The DUF6894 domain-containing protein from Lichenibacterium presents a chemically mixed site, where the aliphatic side chains of a helix lie among many carboxylates, a few arginines and exposed backbone groups. A binder must cover the nonpolar surface while compensating the polar groups from which it displaces water. Here the binder is a nanobody, and each trial is compared with the incumbent, the best design so far. All structures and binding outcomes are computed predictions, not measurements.

Target sequence: MARYYFDVQDGRGFHRDEIGDEFDSFEEAREQAQALLPDIAREELPDGDLHVITCDVRDESGRIIYRGKLTFEGTRDPPWVPRLD

Starting nanobody sequence: EVQLVESGGGVVQPGGSLRLSCAASGFTGIILGMYWYRQAAGIERELIASIHRGGSTTYVDSVKGRFTISRDNSENTMYLQMNSLRAEDTGLYYCARKVLYRDRGPPPRYRYKRYWGQGTLVTVSS

Computed backbone of the complex, before any changes:
Amino acid sequence: MARYYFDVQDGRGFHRDEIGDEFDSFEEAREQAQALLPDIAREELPDGDLHVITCDVRDESGRIIYRGKLTFEGTRDPPWVPRLD
Amino acid sequence: EVQLVESGGGVVQPGGSLRLSCAASGFTGIILGMYWYRQAAGIERELIASIHRGGSTTYVDSVKGRFTISRDNSENTMYLQMNSLRAEDTGLYYCARKVLYRDRGPPPRYRYKRYWGQGTLVTVSS
Repeated sequence: MARYYFDVQDGRGFHRDEIGDEFDSFEEAREQAQALLPDIAREELPDGDLHVITCDVRDESGRIIYRGKLTFEGTRDPPWVPRLD
Repeated sequence: EVQLVESGGGVVQPGGSLRLSCAASGFTGIILGMYWYRQAAGIERELIASIHRGGSTTYVDSVKGRFTISRDNSENTMYLQMNSLRAEDTGLYYCARKVLYRDRGPPPRYRYKRYWGQGTLVTVSS
């Protein structure tokens, strides 16, 4: 079991997690970051055609060991050429 | 008003079982985790079980295999199933919740906060 911190950044600032939480593995801490991002997006969207939210998983040494990034991007009158990805 | 209210504590013999409940009301924001803590006389409150936003659970070694944390689908109620109880499990049991909420002050920002219940007493005695 190790302690991880979940810092959030959006277009309005950086929000440091000074409480943290204990997980049995890094994979469970990663899943926490992955679960958190859609919830934040639900709170913040709609908010224009570009919206970026980042959740950083930070360990007890202060090192960022995982970064999740969620981006909403809307395009008006998108190009005719179809996109394949 | 934000409230966490524990229930289900009582007196039980060693080897017995209890199920604790924690009812939450008035919460807003994103729930990051839900927790059970216990406090024996003269000892600091200790974390014993967690259930996280991502669905993972943690237990301290002294309760692994005996205690199970769970929550209902609404996240309004959390439970602790305690089996094979021992005298050392005697103490005051608190539920807690970690929340990320958006403070609307100037400027708007997220804040991390932990909330506590009042506790429910568990006594394991022969």

Numbering runs sequentially along each chain, without an antibody scheme. All substitutions are in the nanobody, and target residues are identified as such.

## Trial 1: p.Arg102Gln

Glutamine replaces Arg102 in CDR3, whose positive charge lies near target Arg12. The substitution is predicted to diminish binding. Gln102 only grazes that arginine, and nanobody Tyr110 loses its backbone hydrogen bond to target His15. Any relief of repulsion may be outweighed by a disturbed loop.

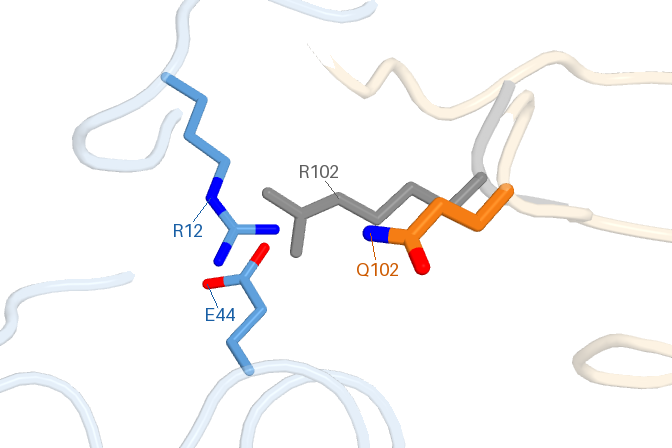
p.Arg102Gln beside target Arg12 and Glu44, with the old side chain gray, the new one orange and target residues blue. Each close-up shows one of several predicted models, with close polar atoms joined by dashes; the discussion ignores those that don't recur across predictions.

## Trial 2: p.Arg53Tyr

Arg53 in CDR2, here changed to tyrosine, forms a salt bridge with target Asp39 and a backbone hydrogen bond to target Gln32. The modelled interaction gets much weaker. No reliable pose emerges, perhaps because a rigid ring fits poorly against this helix.

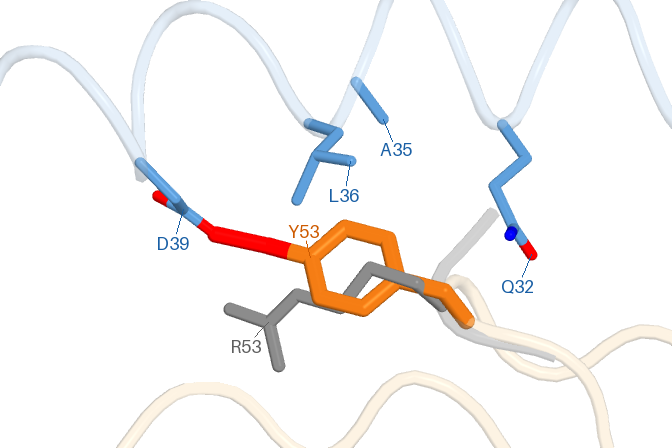
p.Arg53Tyr with target Gln32, Ala35, Leu36 and Asp39.

## Trial 3: p.His52Asp, p.Thr58Ile and p.Arg102Leu

In the incumbent, His52 hydrogen-bonds to the backbone of target Glu22 and rests on target Phe23. Thr58 contacts target Met1 and Phe23, while Arg102 neighbours target Arg12. The combination is expected to hurt badly. The nanobody docks differently, with Leu102 on target Leu36, Asp52 brushing target Arg12 and Ile58 lacking a steady partner. An added carboxylate may suit this acidic surface poorly, but the effects cannot be separated.

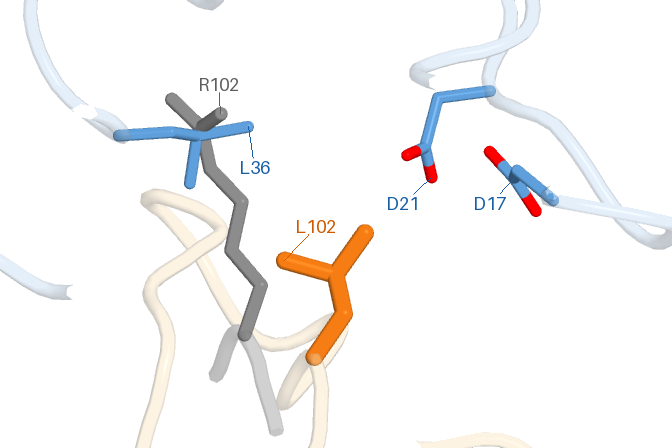
p.Arg102Leu with target Asp17, Asp21 and Leu36, the earlier binder overlaid on the variant's pose.

## Trial 4: p.Tyr110Arg

Arginine replaces Tyr110 in CDR3, which lies against target Val8, His15, Ile40 and Glu44 and hydrogen-bonds to the histidine and glutamate. This is predicted to boost binding, and the variant becomes the incumbent. Arg110 retains the packing and backbone bond with target His15 and forms salt bridges to target Asp10, Glu43 and Glu44. A guanidinium group probably complements this acidic cluster better than a phenol.

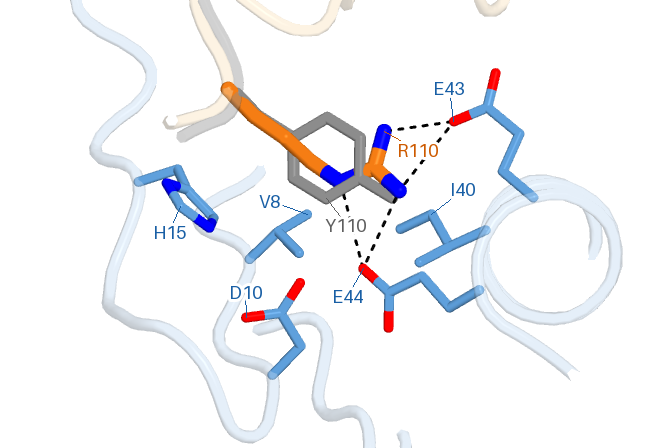
p.Tyr110Arg among target Val8, Asp10, His15, Ile40, Glu43 and Glu44.

## Trial 5: p.Arg102Tyr

Tyrosine is tried in place of Arg102, which remains near target Arg12 and now hydrogen-bonds to the backbone of target Glu43. Predicted binding diminishes sharply, and the complex cannot be placed with confidence. Arginine's reach and hydrogen bonding may matter more than the nearby like charge.

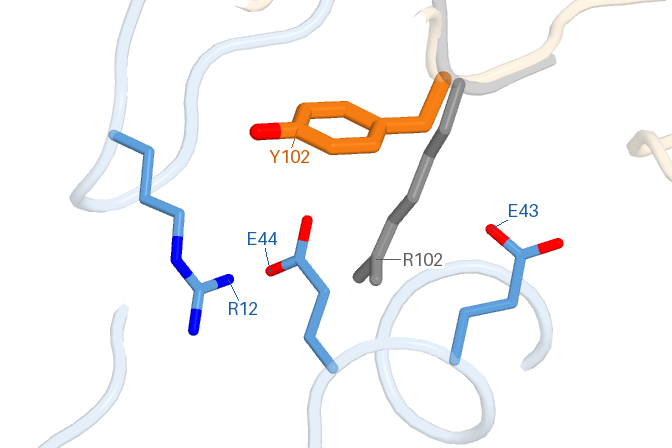
p.Arg102Tyr overlaid on the earlier pose, with target Arg12, Glu43 and Glu44.

## Trial 6: p.Tyr35Asn, p.His52Val and p.Arg114Asp

Before substitution, Tyr35 hydrogen-bonds to target Asp21, His52 engages target Glu22 and Phe23, and Arg114 sits near target Arg3. The modelled interaction gets far weaker, with no dependable pose. The shorter side chains at 35 and 52 may lose hold of the target strand, although no substitution is isolated.

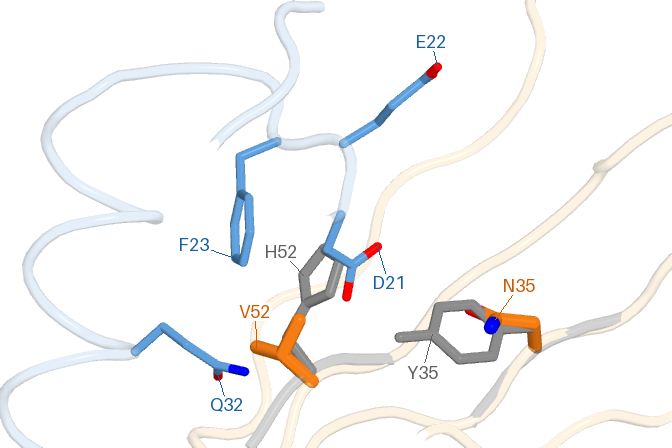
p.His52Val and p.Tyr35Asn overlaid on the earlier pose, with target Asp21, Glu22, Phe23 and Gln32.

## Trial 7: p.Ile30Val, p.Lys98Asn and p.Arg110Ala

The incumbent's Ile30 covers target Leu36, Asp39, Ile40 and Glu43. Lys98 pairs with target Asp17, and Arg110 with the acidic cluster. Replacing all three is expected to hurt greatly. The docking becomes uncertain, plausibly because two cationic anchors and some helix packing are removed together.

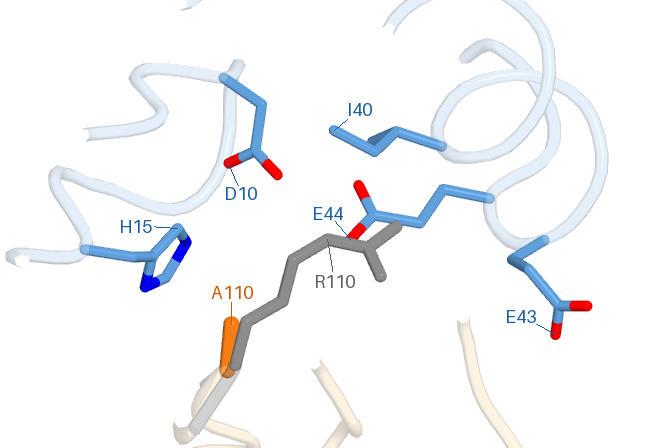
p.Arg110Ala with target Asp10, His15, Ile40, Glu43 and Glu44.

## Trial 8: p.Gly54Ser, p.Arg109Lys and p.Arg110Tyr

On the nanobody, Gly54 bonds through its backbone to target Gln32, Arg109 skims target His15, and Arg110 bridges the clustered carboxylates. The set is predicted to diminish binding. Ser54 keeps the backbone bond and touches target Glu31, while Lys109 has no stable contact. Tyr110 regains target Val8 and Ile40 and hydrogen-bonds to target Asp10. Given trial 4, the lost salt bridges probably contribute.

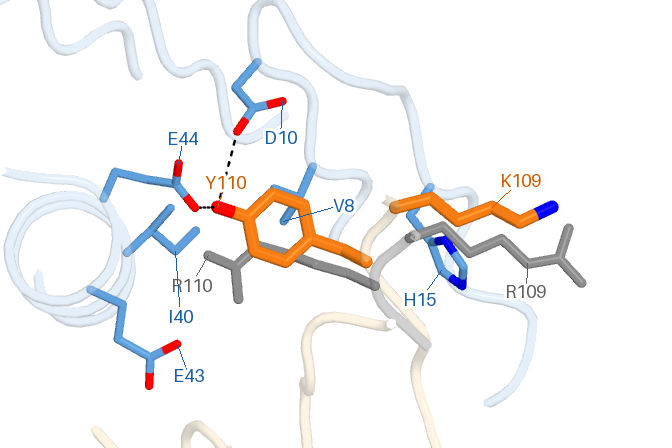
p.Arg110Tyr and p.Arg109Lys with target Val8, Asp10, His15, Ile40, Glu43 and Glu44.

## Trial 9: p.Leu32Tyr

Tyrosine replaces Leu32 in CDR1, which rests on target Leu36 and makes a backbone hydrogen bond to target Gln32. The modelled interaction becomes much weaker. There is no trustworthy pose to inspect, but the ring may be too large for the space beside the helix.

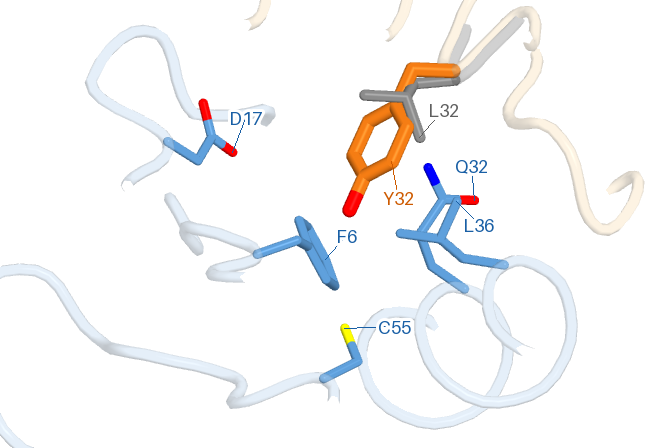
p.Leu32Tyr overlaid on the earlier pose, with target Phe6, Asp17, Gln32, Leu36 and Cys55.

## Trial 10: p.Tyr112Arg

Tyr112 in CDR3, here changed to arginine, lies across target His15, Arg16 and Asp17 and hydrogen-bonds to the backbone of target Phe6 and His15. The substitution is expected to hurt severely. In an altered pose, Arg112 pairs with target Asp39. That salt bridge apparently cannot replace the ring's packing.

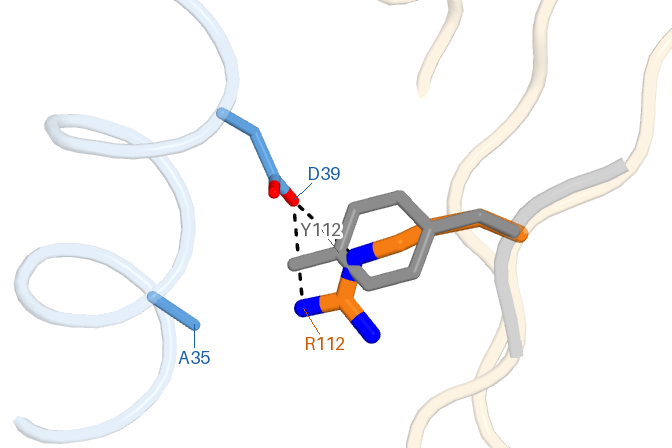
p.Tyr112Arg with target Ala35 and Asp39, the earlier binder overlaid on the variant's pose.

## Trial 11: p.Gly29Arg, p.Gly54Asn and p.Tyr112Asn

In the incumbent, Gly29 grazes target Glu43, Gly54 bonds to target Gln32, and Tyr112 covers target His15 to Asp17. Predicted binding diminishes greatly, and no convincing complex forms. Loss of the ring and crowding at either glycine are both possible causes.

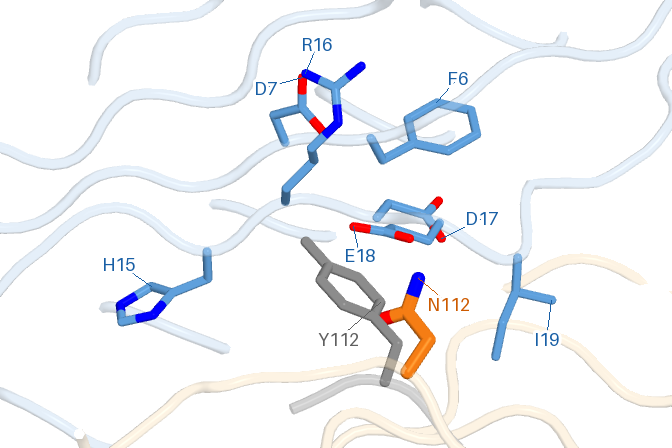
p.Tyr112Asn overlaid on the earlier pose, with target Phe6, Asp7 and His15 to Ile19.

## Trial 12: p.Ser56Met

Methionine replaces Ser56, a CDR2 residue touching target Glu28. The modelled interaction gets far weaker and the pose is unresolved. A long nonpolar chain may fit poorly beside the carboxylate, though this modest contact hardly explains so large an effect.

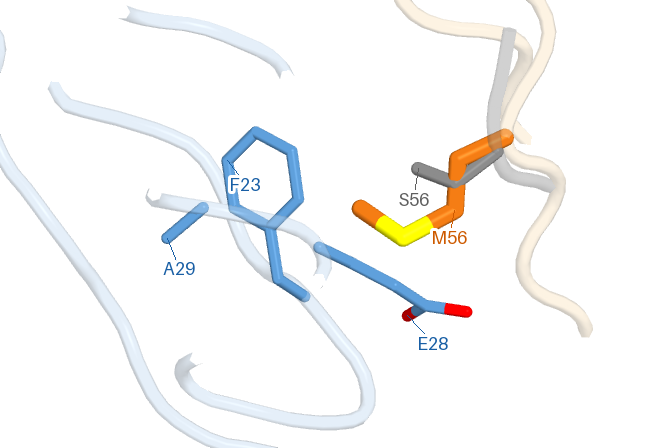
p.Ser56Met overlaid on the earlier pose, with target Phe23, Glu28 and Ala29.

## Trial 13: p.Leu32Met, p.Gly54Tyr and p.Tyr112Trp

Nanobody Leu32 and Gly54 both bond to target Gln32 through their backbones, while Tyr112 lies over target His15 to Asp17. Together the substitutions are predicted to diminish binding steeply. No reliable arrangement is found; added bulk may be responsible, but at which position is unclear.

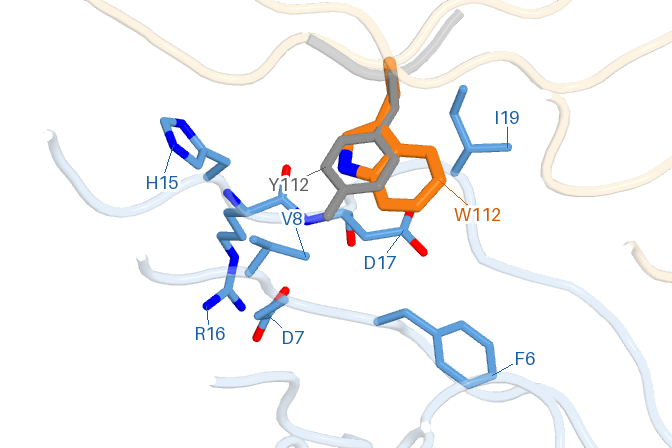
p.Tyr112Trp overlaid on the earlier pose, with target Phe6 to Val8, His15 to Asp17 and Ile19.

## Trial 14: p.Lys98Met

Methionine replaces Lys98 in CDR3, which forms a salt bridge with target Asp17, touches target Ile19 and hydrogen-bonds to the backbone of target Gly20. This is expected to hurt badly, and the pose becomes uncertain. Methionine roughly mimics lysine's aliphatic stem, so the missing ammonium group is the likely cause.

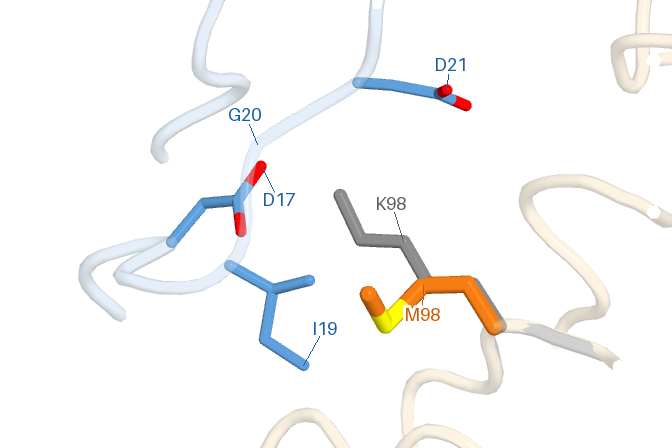
p.Lys98Met overlaid on the earlier pose, with target Asp17, Ile19, Gly20 and Asp21.

## Trial 15: p.Arg114Leu

Leucine replaces Arg114 in CDR3, which lies near the like charge of target Arg3. The modelled interaction gets stronger, and the substitution joins p.Tyr110Arg in the incumbent. Leu114 only brushes target Ile19, while nanobody His52 gains a hydrogen bond to target Asp21. Relief of repulsion seems a likelier explanation than new packing.

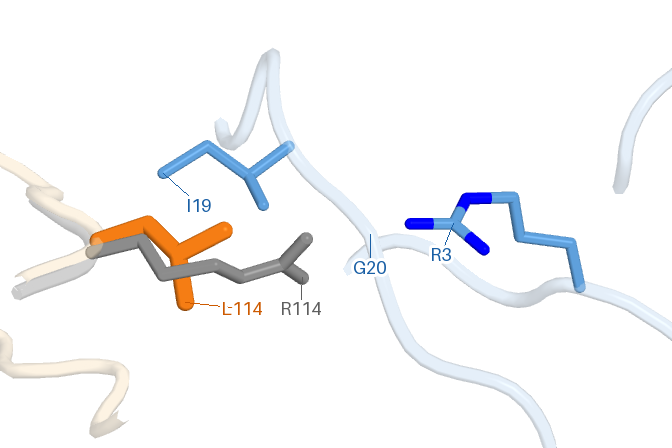
p.Arg114Leu with target Arg3, Ile19 and Gly20.

## Trial 16: p.Arg53Leu, p.Thr57Ile and p.Tyr112Phe

The incumbent's Arg53 contacts target Gln32 and Ala35 and pairs with target Asp39. Thr57 grazes target Asp24, and Tyr112 combines ring packing with hydrogen bonds to the target backbone. The combination is predicted to boost binding, and all three substitutions are carried forward.

Leu53 loses the salt bridge but keeps its backbone bond and lies against target Ala35 and Leu36. Ile57 remains peripheral, Phe112 retains the packing without the hydrogen bonds, and nanobody Leu100 regains contact with target Ile40. Better nonpolar coverage of the helix may explain the gain, although no single substitution can be credited.

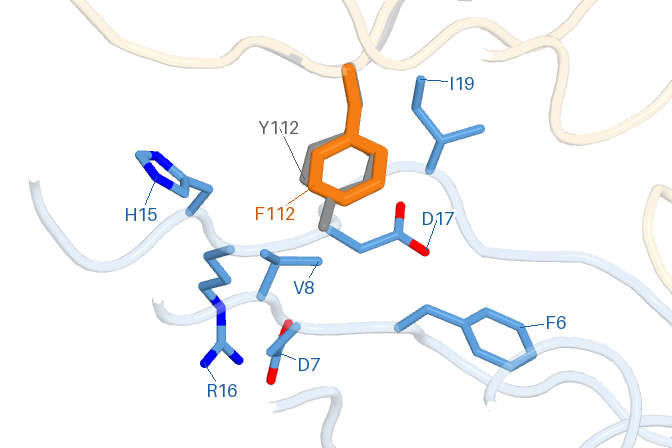
p.Tyr112Phe with target Phe6 to Val8, His15 to Asp17 and Ile19.

## Trial 17: p.Lys98Leu

Leucine is tried in place of Lys98, which still engages target Asp17, Ile19 and Gly20. The modelled interaction gets much weaker, with no credible pose. As with methionine, the probable cost is losing both the salt bridge and the hydrogen bond.

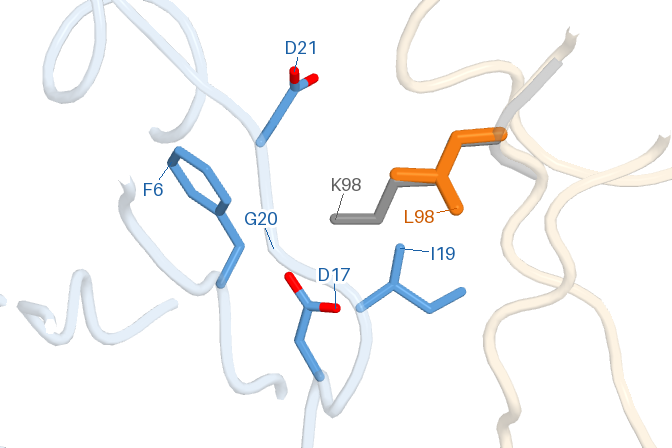
p.Lys98Leu overlaid on the earlier pose, with target Phe6, Asp17, Ile19, Gly20 and Asp21.

## Trial 18: p.Pro108Trp

Tryptophan replaces Pro108 in CDR3, which makes only glancing contact with target Arg12. Predicted binding is essentially unchanged, so the incumbent stays. Trp108 lies against that arginine and makes a backbone hydrogen bond to it, while nanobody Arg102 is no longer close to it. These seemingly favorable changes do not explain the neutral result.

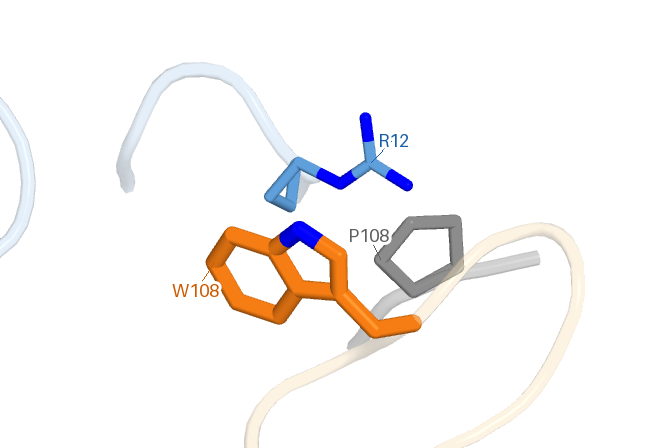
p.Pro108Trp beside target Arg12.

## The resulting design

The best design is that of trial 16, carrying p.Arg53Leu, p.Thr57Ile, p.Tyr110Arg, p.Tyr112Phe and p.Arg114Leu. It is predicted to bind far better than the starting nanobody, through a confidently modelled interface.

Final sequence: EVQLVESGGGVVQPGGSLRLSCAASGFTGIILGMYWYRQAAGIERELIASIHLGGSITYVDSVKGRFTISRDNSENTMYLQMNSLRAEDTGLYYCARKVLYRDRGPPPRRRFKLYWGQGTLVTVSS

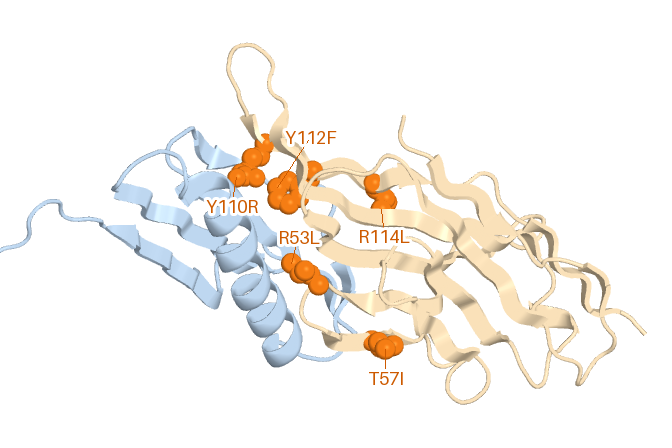
The whole final complex, with the target pale blue, the nanobody pale orange and side chains that differ from the start as orange spheres.

The predictions favor positive charge where it has specific partners: Lys98 at target Asp17, Arg110 among target Asp10, Glu43 and Glu44, and Arg102, which in the final model pairs with target Glu44. At nanobody position 114, near target Arg3, neutral leucine is preferred to arginine.

Along the target helix, the models favor aliphatic side chains at nanobody positions 30, 32, 53 and 100, with small residues retained at 54 and 56. Nanobody Tyr35 and His52 supply hydrogen bonds to target Asp21, and position 112 suits a phenyl ring over target His15 to Asp17, its hydroxyl being dispensable. The predictions argue against tyrosine at nanobody positions 32, 53 or 102, methionine at 56, a nonpolar replacement for Lys98, and exchanging the ring at 112 for arginine.